Researcher: A phenylalanine on the target's first helix lies against two helices of a 93-residue minibinder. The target is a DUF7674 family protein from Alphaproteobacteria, possibly just one domain.

Target: MSAINISFCCHLAFIFPELLSLLEEHLKDNTGEILPHLLMYDYCQLVSNDLGNRPWHKELLHTLEKIYSETDDDISNLIAVSFIESIHFTNDLDNKYTSLLGPKLLKHYNLVFKGYKT

Starting binder: SRKERIDAVFLEAGEIVDTEESEEAKDRVRRLIQEAIAQADDPEVDVLRILLAALLRVIRGRGEDEDELARAEEEFRRLSEDGRYVFLAERRR

Predicted starting complex, target first:
Amino acid sequence: MSAINISFCCHLAFIFPELLSLLEEHLKDNTGEILPHLLMYDYCQLVSNDLGNRPWHKELLHTLEKIYSETDDDISNLIAVSFIESIHFTNDLDNKYTSLLGPKLLKHYNLVFKGYKT
Amino acid sequence: SRKERIDAVFLEAGEIVDTEESEEAKDRVRRLIQEAIAQADDPEVDVLRILLAALLRVIRGRGEDEDELARAEEEFRRLSEDGRYVFLAERRR
Repeated sequence: MSAINISFCCHLAFIFPELLSLLEEHLKDNTGEILPHLLMYDYCQLVSNDLGNRPWHKELLHTLEKIYSETDDDISNLIAVSFIESIHFTNDLDNKYTSLLGPKLLKHYNLVFKGYKT
Repeated sequence: SRKERIDAVFLEAGEIVDTEESEEAKDRVRRLIQEAIAQADDPEVDVLRILLAALLRVIRGRGEDEDELARAEEEFRRLSEDGRYVFLAERRR
């Protein structure tokens, strides 16, 4: 169960109206269900497109950083797994994300994309 | 402020659904969101109505198999990581 993850995805669309059409399309495509990890993936793709040229991108990344915790809570796992890990790594996006992510999210981003070994 | 109160509804509603299973909790969630809808402007109403419908689906499904719902969400996430998400998204669109 992930009701708090469902609420978080809706809350982002409440704060950032630019996400509302993705939420509406998601509901249409999934027969009225919200799948939080799939929807967060779609949010990531929208933010990554033309990243840095829209002020709401920066505000959204700031919001994610404020909410993100390095503890193992549901919302932080959703952000880590379905937003940060969903970034399609290219040198152009790397330059943009490394300048825009806050310190906690940048740490996870670097672990995922730049040579963290388990 | 009005927006700050509505912001709190998202967190409160999700937490109630995740942590409580009584009929009183279901009624509280419905009332909480319906009160927020009454205070909201038109675009905000759309998102709050979506939240209400989505949370009521979770409540209705919980009685049957919460573990199976969690597994389905995990399997969907794994398909996204394996690249199969692109095929599923195209079929659904």

Modeller: Every structure here, like every gain, loss or tie, is a computational estimate rather than a measurement. Each step changes the current lead, initially that starting binder.

Researcher: The binder's Ala54 rests on target Ile34, while Arg93 has no steady contact. Does Ala54→Glu/Arg93→Tyr enhance binding?

Modeller: No, predicted binding is about the same, so neither is kept. Glu54 reaches target Glu33 and hydrogen-bonds to Ile34's backbone. But the pose shifts, losing backbone hydrogen bonds to target Ser7 and Thr31, which may cancel any gain.

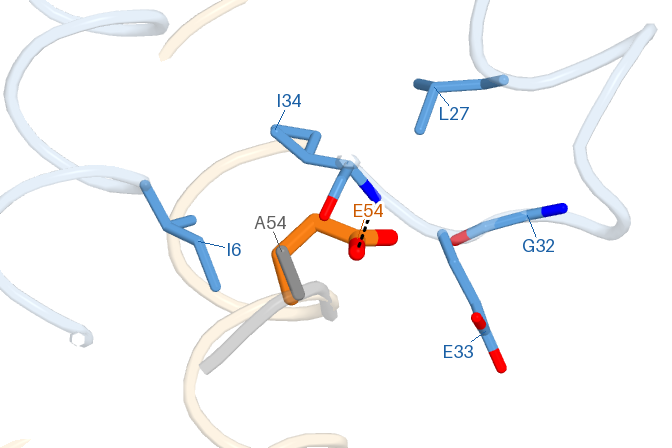
Ala54→Glu near target Glu33 and Ile34, with the old side chain gray, the new one orange and target residues blue. Throughout, dashed lines are the polar contacts of just the one model drawn; some don't hold up in repeat predictions, and the text doesn't count them.

Researcher: Val47 sits against target Cys10 and Phe14, and Leu55 against target Ala3. Does Val47→Phe/Leu55→Ile damage the interface?

Modeller: Yes, predicted binding suffers badly, and no reliable pose emerges. A ring may not fit valine's space, or isoleucine's branching may disturb the helix packing.

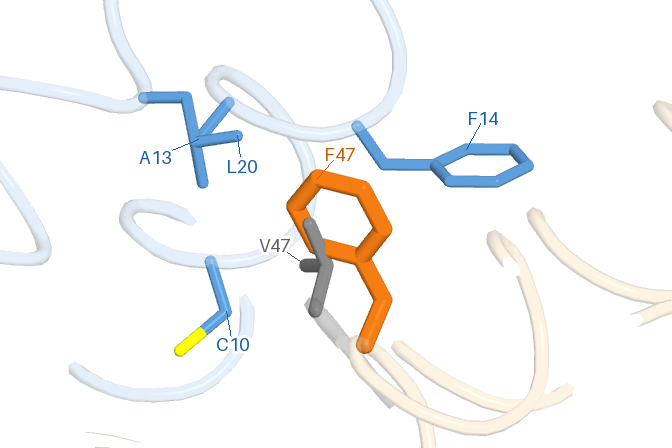
Val47→Phe near target Cys10 and Phe14.

Researcher: Gly14 makes a backbone hydrogen bond to target Ser7. Arg57 bonds to the backbone of target Thr31 and Gly32 and forms a salt bridge with Glu33. Is Gly14→Ser/Arg57→Tyr worse or better?

Modeller: Much worse, the prediction says, with the binder's placement uncertain. Tyrosine cannot supply arginine's charge, and serine may crowd a close approach that glycine allows.

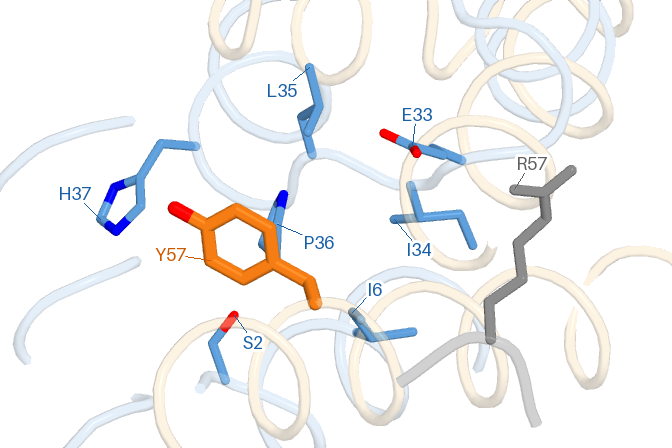
Arg57→Tyr, overlaid on the earlier pose, near target Glu33 and Ile34.

Researcher: Neither Arg5 nor Arg77 touches the target consistently. Would Arg5→Glu/Arg77→Ala hurt the binder's grip?

Modeller: Yes, it is predicted to weaken sharply, leaving no convincing complex. The contacts don't explain it, though the binder does become more negative.

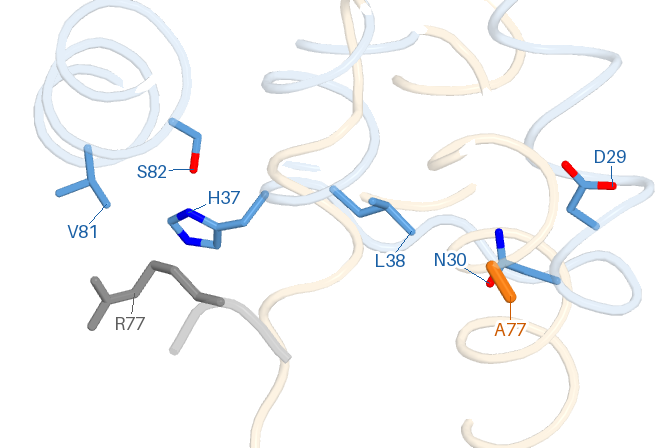
Arg77→Ala, overlaid on the earlier pose, near target Asp29 and Asn30.

Researcher: Arg62 just grazes target Met1, and Glu73 has no regular partner on the target. How's binding affected by Arg62→Trp/Glu73→Gln?

Modeller: Very negatively in the model, which settles on no pose. So little contact is at stake that the cause is unclear.

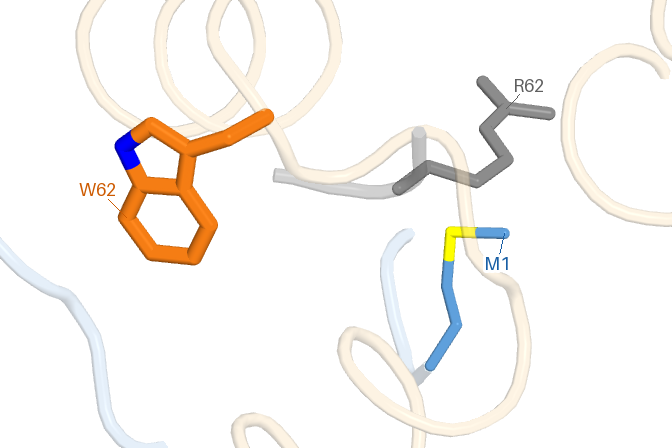
Arg62→Trp, overlaid on the earlier pose, near target Met1.

Researcher: Val17 leans on target Ala3, and Ala54 on target Ile34. Does Val17→Ile/Ala54→Tyr strengthen binding?

Modeller: No, predicted binding falls steeply, without a trustworthy pose. A rigid ring may be harder to accommodate at 54 than flexible glutamate, but the larger Ile17 could also be responsible.

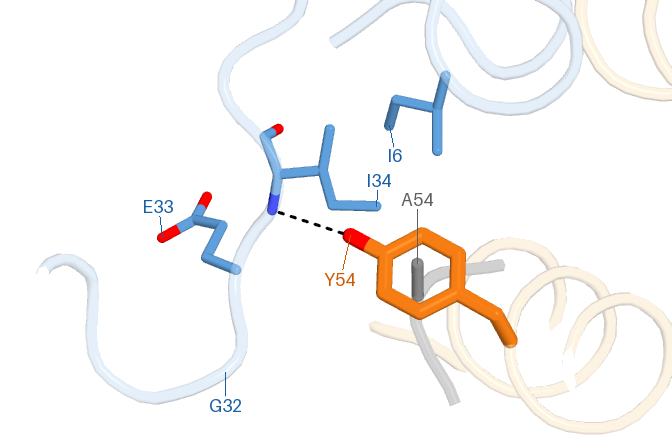
Ala54→Tyr near target Gly32, Glu33 and Ile34.

Researcher: Arg62 brushes target Met1, and Arg92 makes no lasting contact. Does Arg62→Ala/Arg92→Leu harm the interface?

Modeller: Yes, severely, by prediction, and the docking is unresolved. Both variants lacking Arg62 fare badly, so its charge might matter, but each carries a second change.

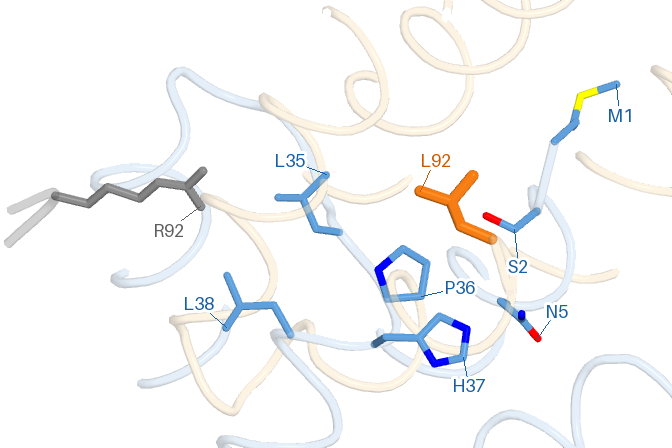
Arg92→Leu, overlaid on the earlier pose, near target Leu35, Pro36 and His37.

Researcher: Leu11 has no steady hold on the target, and Val58 only skims target Met1 and Ile6. Does binding get worse or better with Leu11→Phe/Val58→Phe?

Modeller: Better, most likely, and this becomes the current lead. Phe11 nestles against target Phe8, His11 and Ile75. Phe58 covers target Met1, Ser2, Ala3 and Ile6, and the binder's Leu55 now reaches that Ile6 too. Both rings plausibly bury largely nonpolar surface that the smaller side chains leave open, though their shares can't be separated.

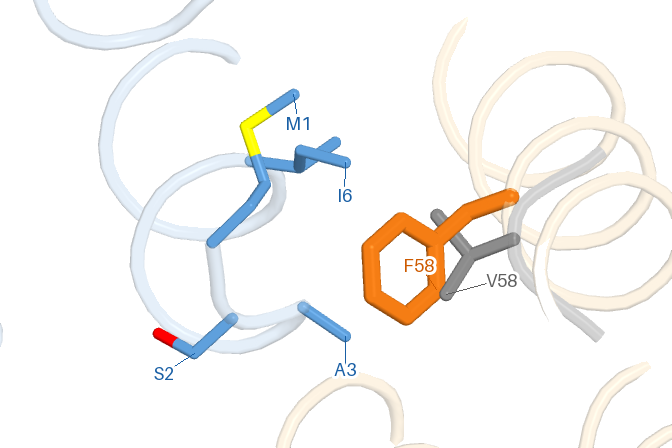
Val58→Phe near target Met1, Ser2, Ala3 and Ile6.

Researcher: Glu75 and Arg91 lack stable target contacts. Would Glu75→Ile/Arg91→Tyr loosen the grip?

Modeller: Yes, the predicted loss is large, with no dependable pose. The interface offers no explanation; perhaps these charges support the binder's own fold.

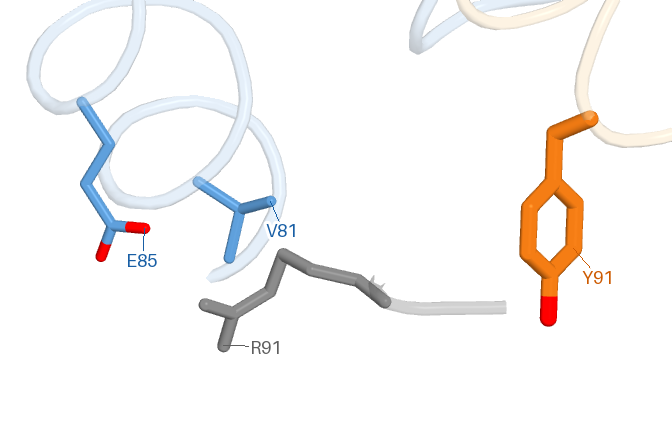
Arg91→Tyr, overlaid on the earlier pose, near target Val81 and Glu85.

Researcher: Glu44 lies against target Phe14, while Arg71 has no regular contact. What does Glu44→Arg/Arg71→Leu do to binding?

Modeller: Little, in the prediction, so the current lead stays. Arg44 keeps the Phe14 contact and hydrogen-bonds to its backbone, and the binder's Arg84 gains a salt bridge with target Glu24. Either charge seems acceptable at 44, perhaps because the side chain's carbon stem does the packing.

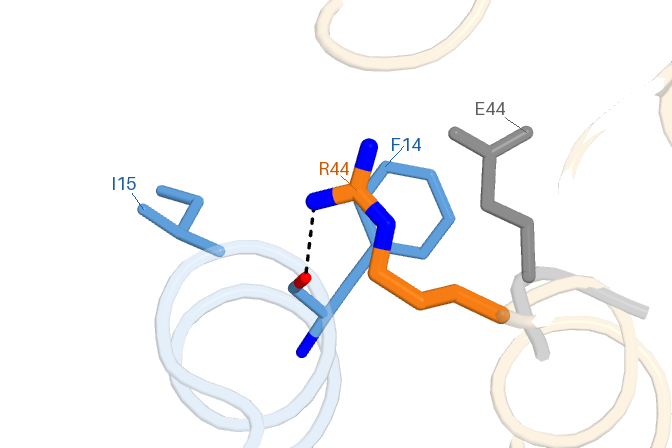
Glu44→Arg near target Phe14 and Ile15.

Researcher: Tyr85 and Leu88 don't reliably meet the target. Does Tyr85→Ala/Leu88→Phe enhance binding?

Modeller: No, modelled binding is essentially unaltered, and neither is kept. Phe88 reaches target Leu38, and the binder's Arg57 adds a hydrogen bond to target Thr31. These additions may be too peripheral to matter.

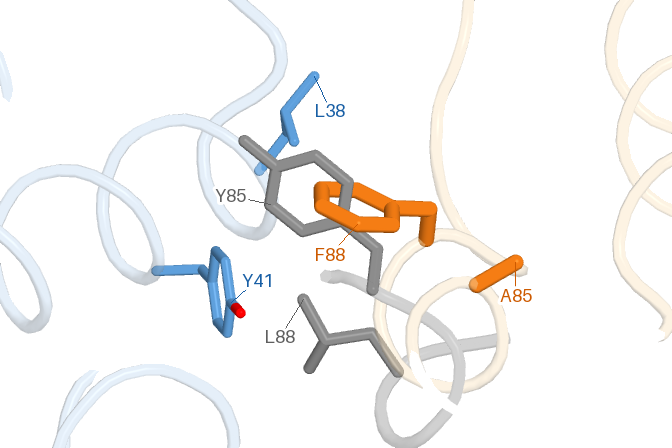
Leu88→Phe and Tyr85→Ala near target Leu38 and Tyr41, with the old binder overlaid on the new pose.

Researcher: Arg84 and Tyr85 sit in a binder loop without steady target contacts. Does Arg84→Leu/Tyr85→Leu damage the interface?

Modeller: No, predicted binding holds, and so does the current lead. Neither leucine engages the target, which probably explains the tie.

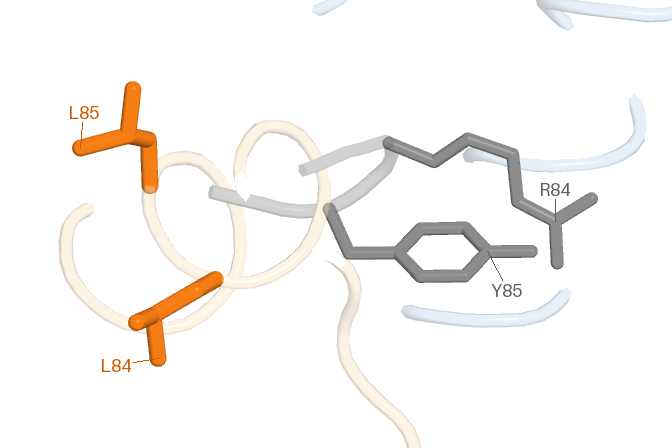
Arg84→Leu and Tyr85→Leu, with the old binder overlaid on the new pose and no target residue close enough to draw.

Researcher: Ala54 touches target Ile34, and Arg84 has no steady partner. Is Ala54→Met/Arg84→Ile worse or better?

Modeller: Far worse, most likely. Met54 extends to target Ile6 and Cys10 as well as Ile34, but the pose shifts. The binder's Phe10 and Gly14 lose their backbone hydrogen bonds to target Ser7, and Leu55 loses target Ile6. Methionine may wedge into the core, whereas glutamate stays by the target's loop. Leucine's harmlessness at 84 points toward Met54, without proving it.

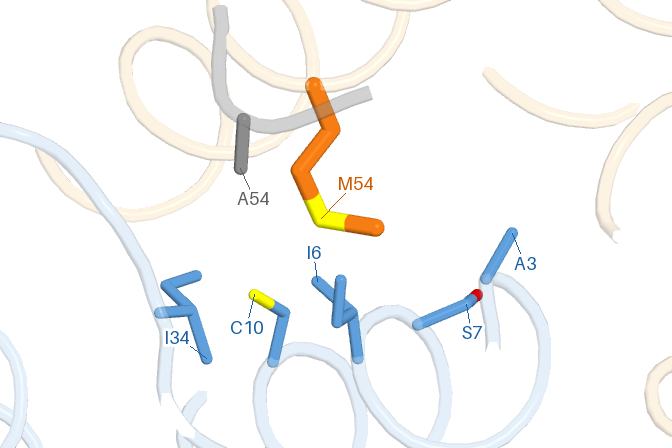
Ala54→Met near target Ile6, Cys10 and Ile34.

Researcher: Asp7 both presses against and hydrogen-bonds to target His11, while Tyr85 makes no firm contact. Would Asp7→Thr/Tyr85→Phe hurt the grip?

Modeller: No, it is expected to hold steady, and the current lead is unchanged. Thr7 still touches His11 without the hydrogen bond, suggesting that bond is dispensable.

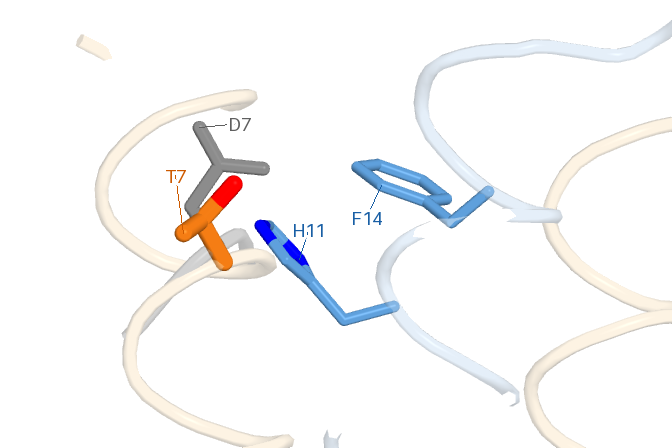
Asp7→Thr near target His11 and Phe14.

Researcher: Neither Glu21 nor Pro43 has a consistent target contact. How's binding affected by Glu21→Arg/Pro43→Glu?

Modeller: Positively, the model predicts, making this the current lead. Neither new residue engages the target. Elsewhere, the binder's Phe11 reaches target Ile67 and Arg57 regains its salt bridge with target Glu33, although Asp46 comes near the like-charged target Glu24. The effect looks indirect, perhaps through helix 3 settling differently without proline.

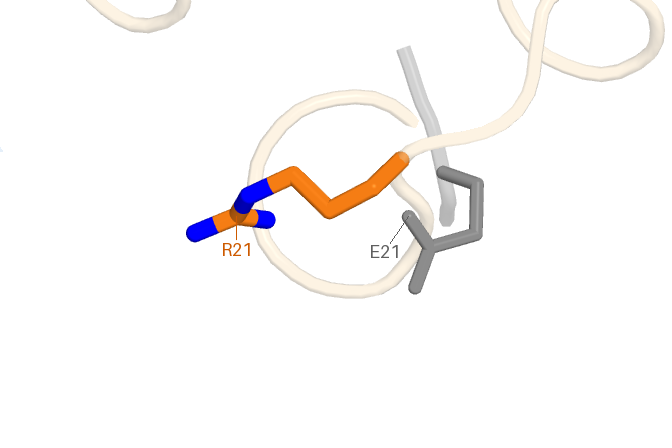
Glu21→Arg, with no target residue close enough to draw.

Researcher: Val47 contacts target Cys10 and Phe14, and Leu51 contacts target Ser7 and Cys10. Does Val47→Gln/Leu51→Met improve binding?

Modeller: No, predicted binding drops heavily, and no credible pose remains. Glutamine would put a polar amide on a greasy patch. Both replacements for Val47 are larger and fare badly, suggesting a tight fit, though neither comes alone.

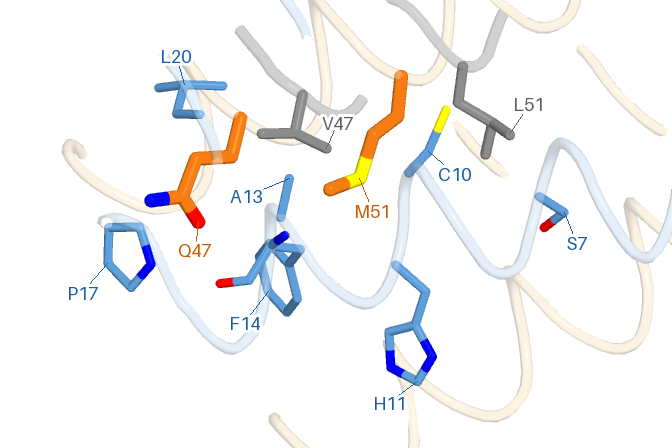
Val47→Gln/Leu51→Met near target Ser7, Cys10 and Phe14.

Researcher: Which design comes out best?

Modeller: The one carrying Leu11→Phe/Val58→Phe and Glu21→Arg/Pro43→Glu. It is predicted to bind far better than the start, with a confidently modelled interface.

Final binder: SRKERIDAVFFEAGEIVDTERSEEAKDRVRRLIQEAIAQADDEEVDVLRILLAALLRFIRGRGEDEDELARAEEEFRRLSEDGRYVFLAERRR

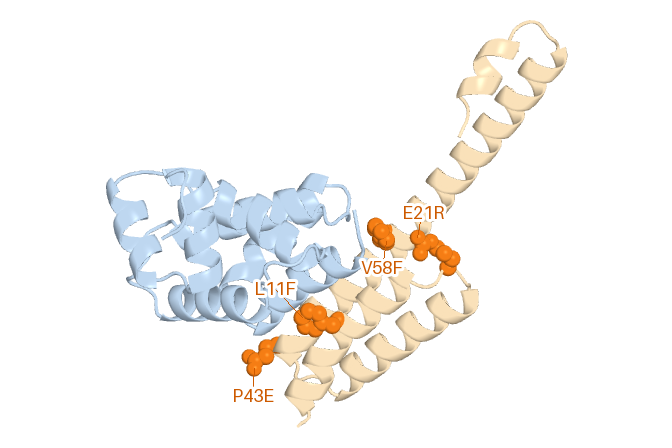
The final complex, with the target pale blue, the binder pale orange and side chains that differ from the start as orange spheres.

Researcher: So what does this target want from a binder?

Modeller: The predictions favor close nonpolar packing along its first helix. The binder's Ile6, Phe10, Val47 and Leu51 cover the patch around target Cys10 and Phe14, while Ile50 meets target Leu23 and Leu27. Aromatic rings at binder positions 11 and 58 extend that cover toward target Phe8 and Met1.

Polar anchors accompany this packing: binder Phe10 and Gly14 make backbone hydrogen bonds to target Ser7, Asp18 bonds to the backbone of target Ala3 and Ile4, and Arg57 pairs with target Glu33. Arg21 and Glu43 are favored together, while binder positions 7, 44 and 85 look tolerant.

Since every change comes paired, the cautions are tentative. The predictions argue against larger side chains at binder position 47, bulky hydrophobic ones at 54, and replacing Gly14 and Arg57 together. They also warn against assuming that a charged residue is expendable just because it misses the target.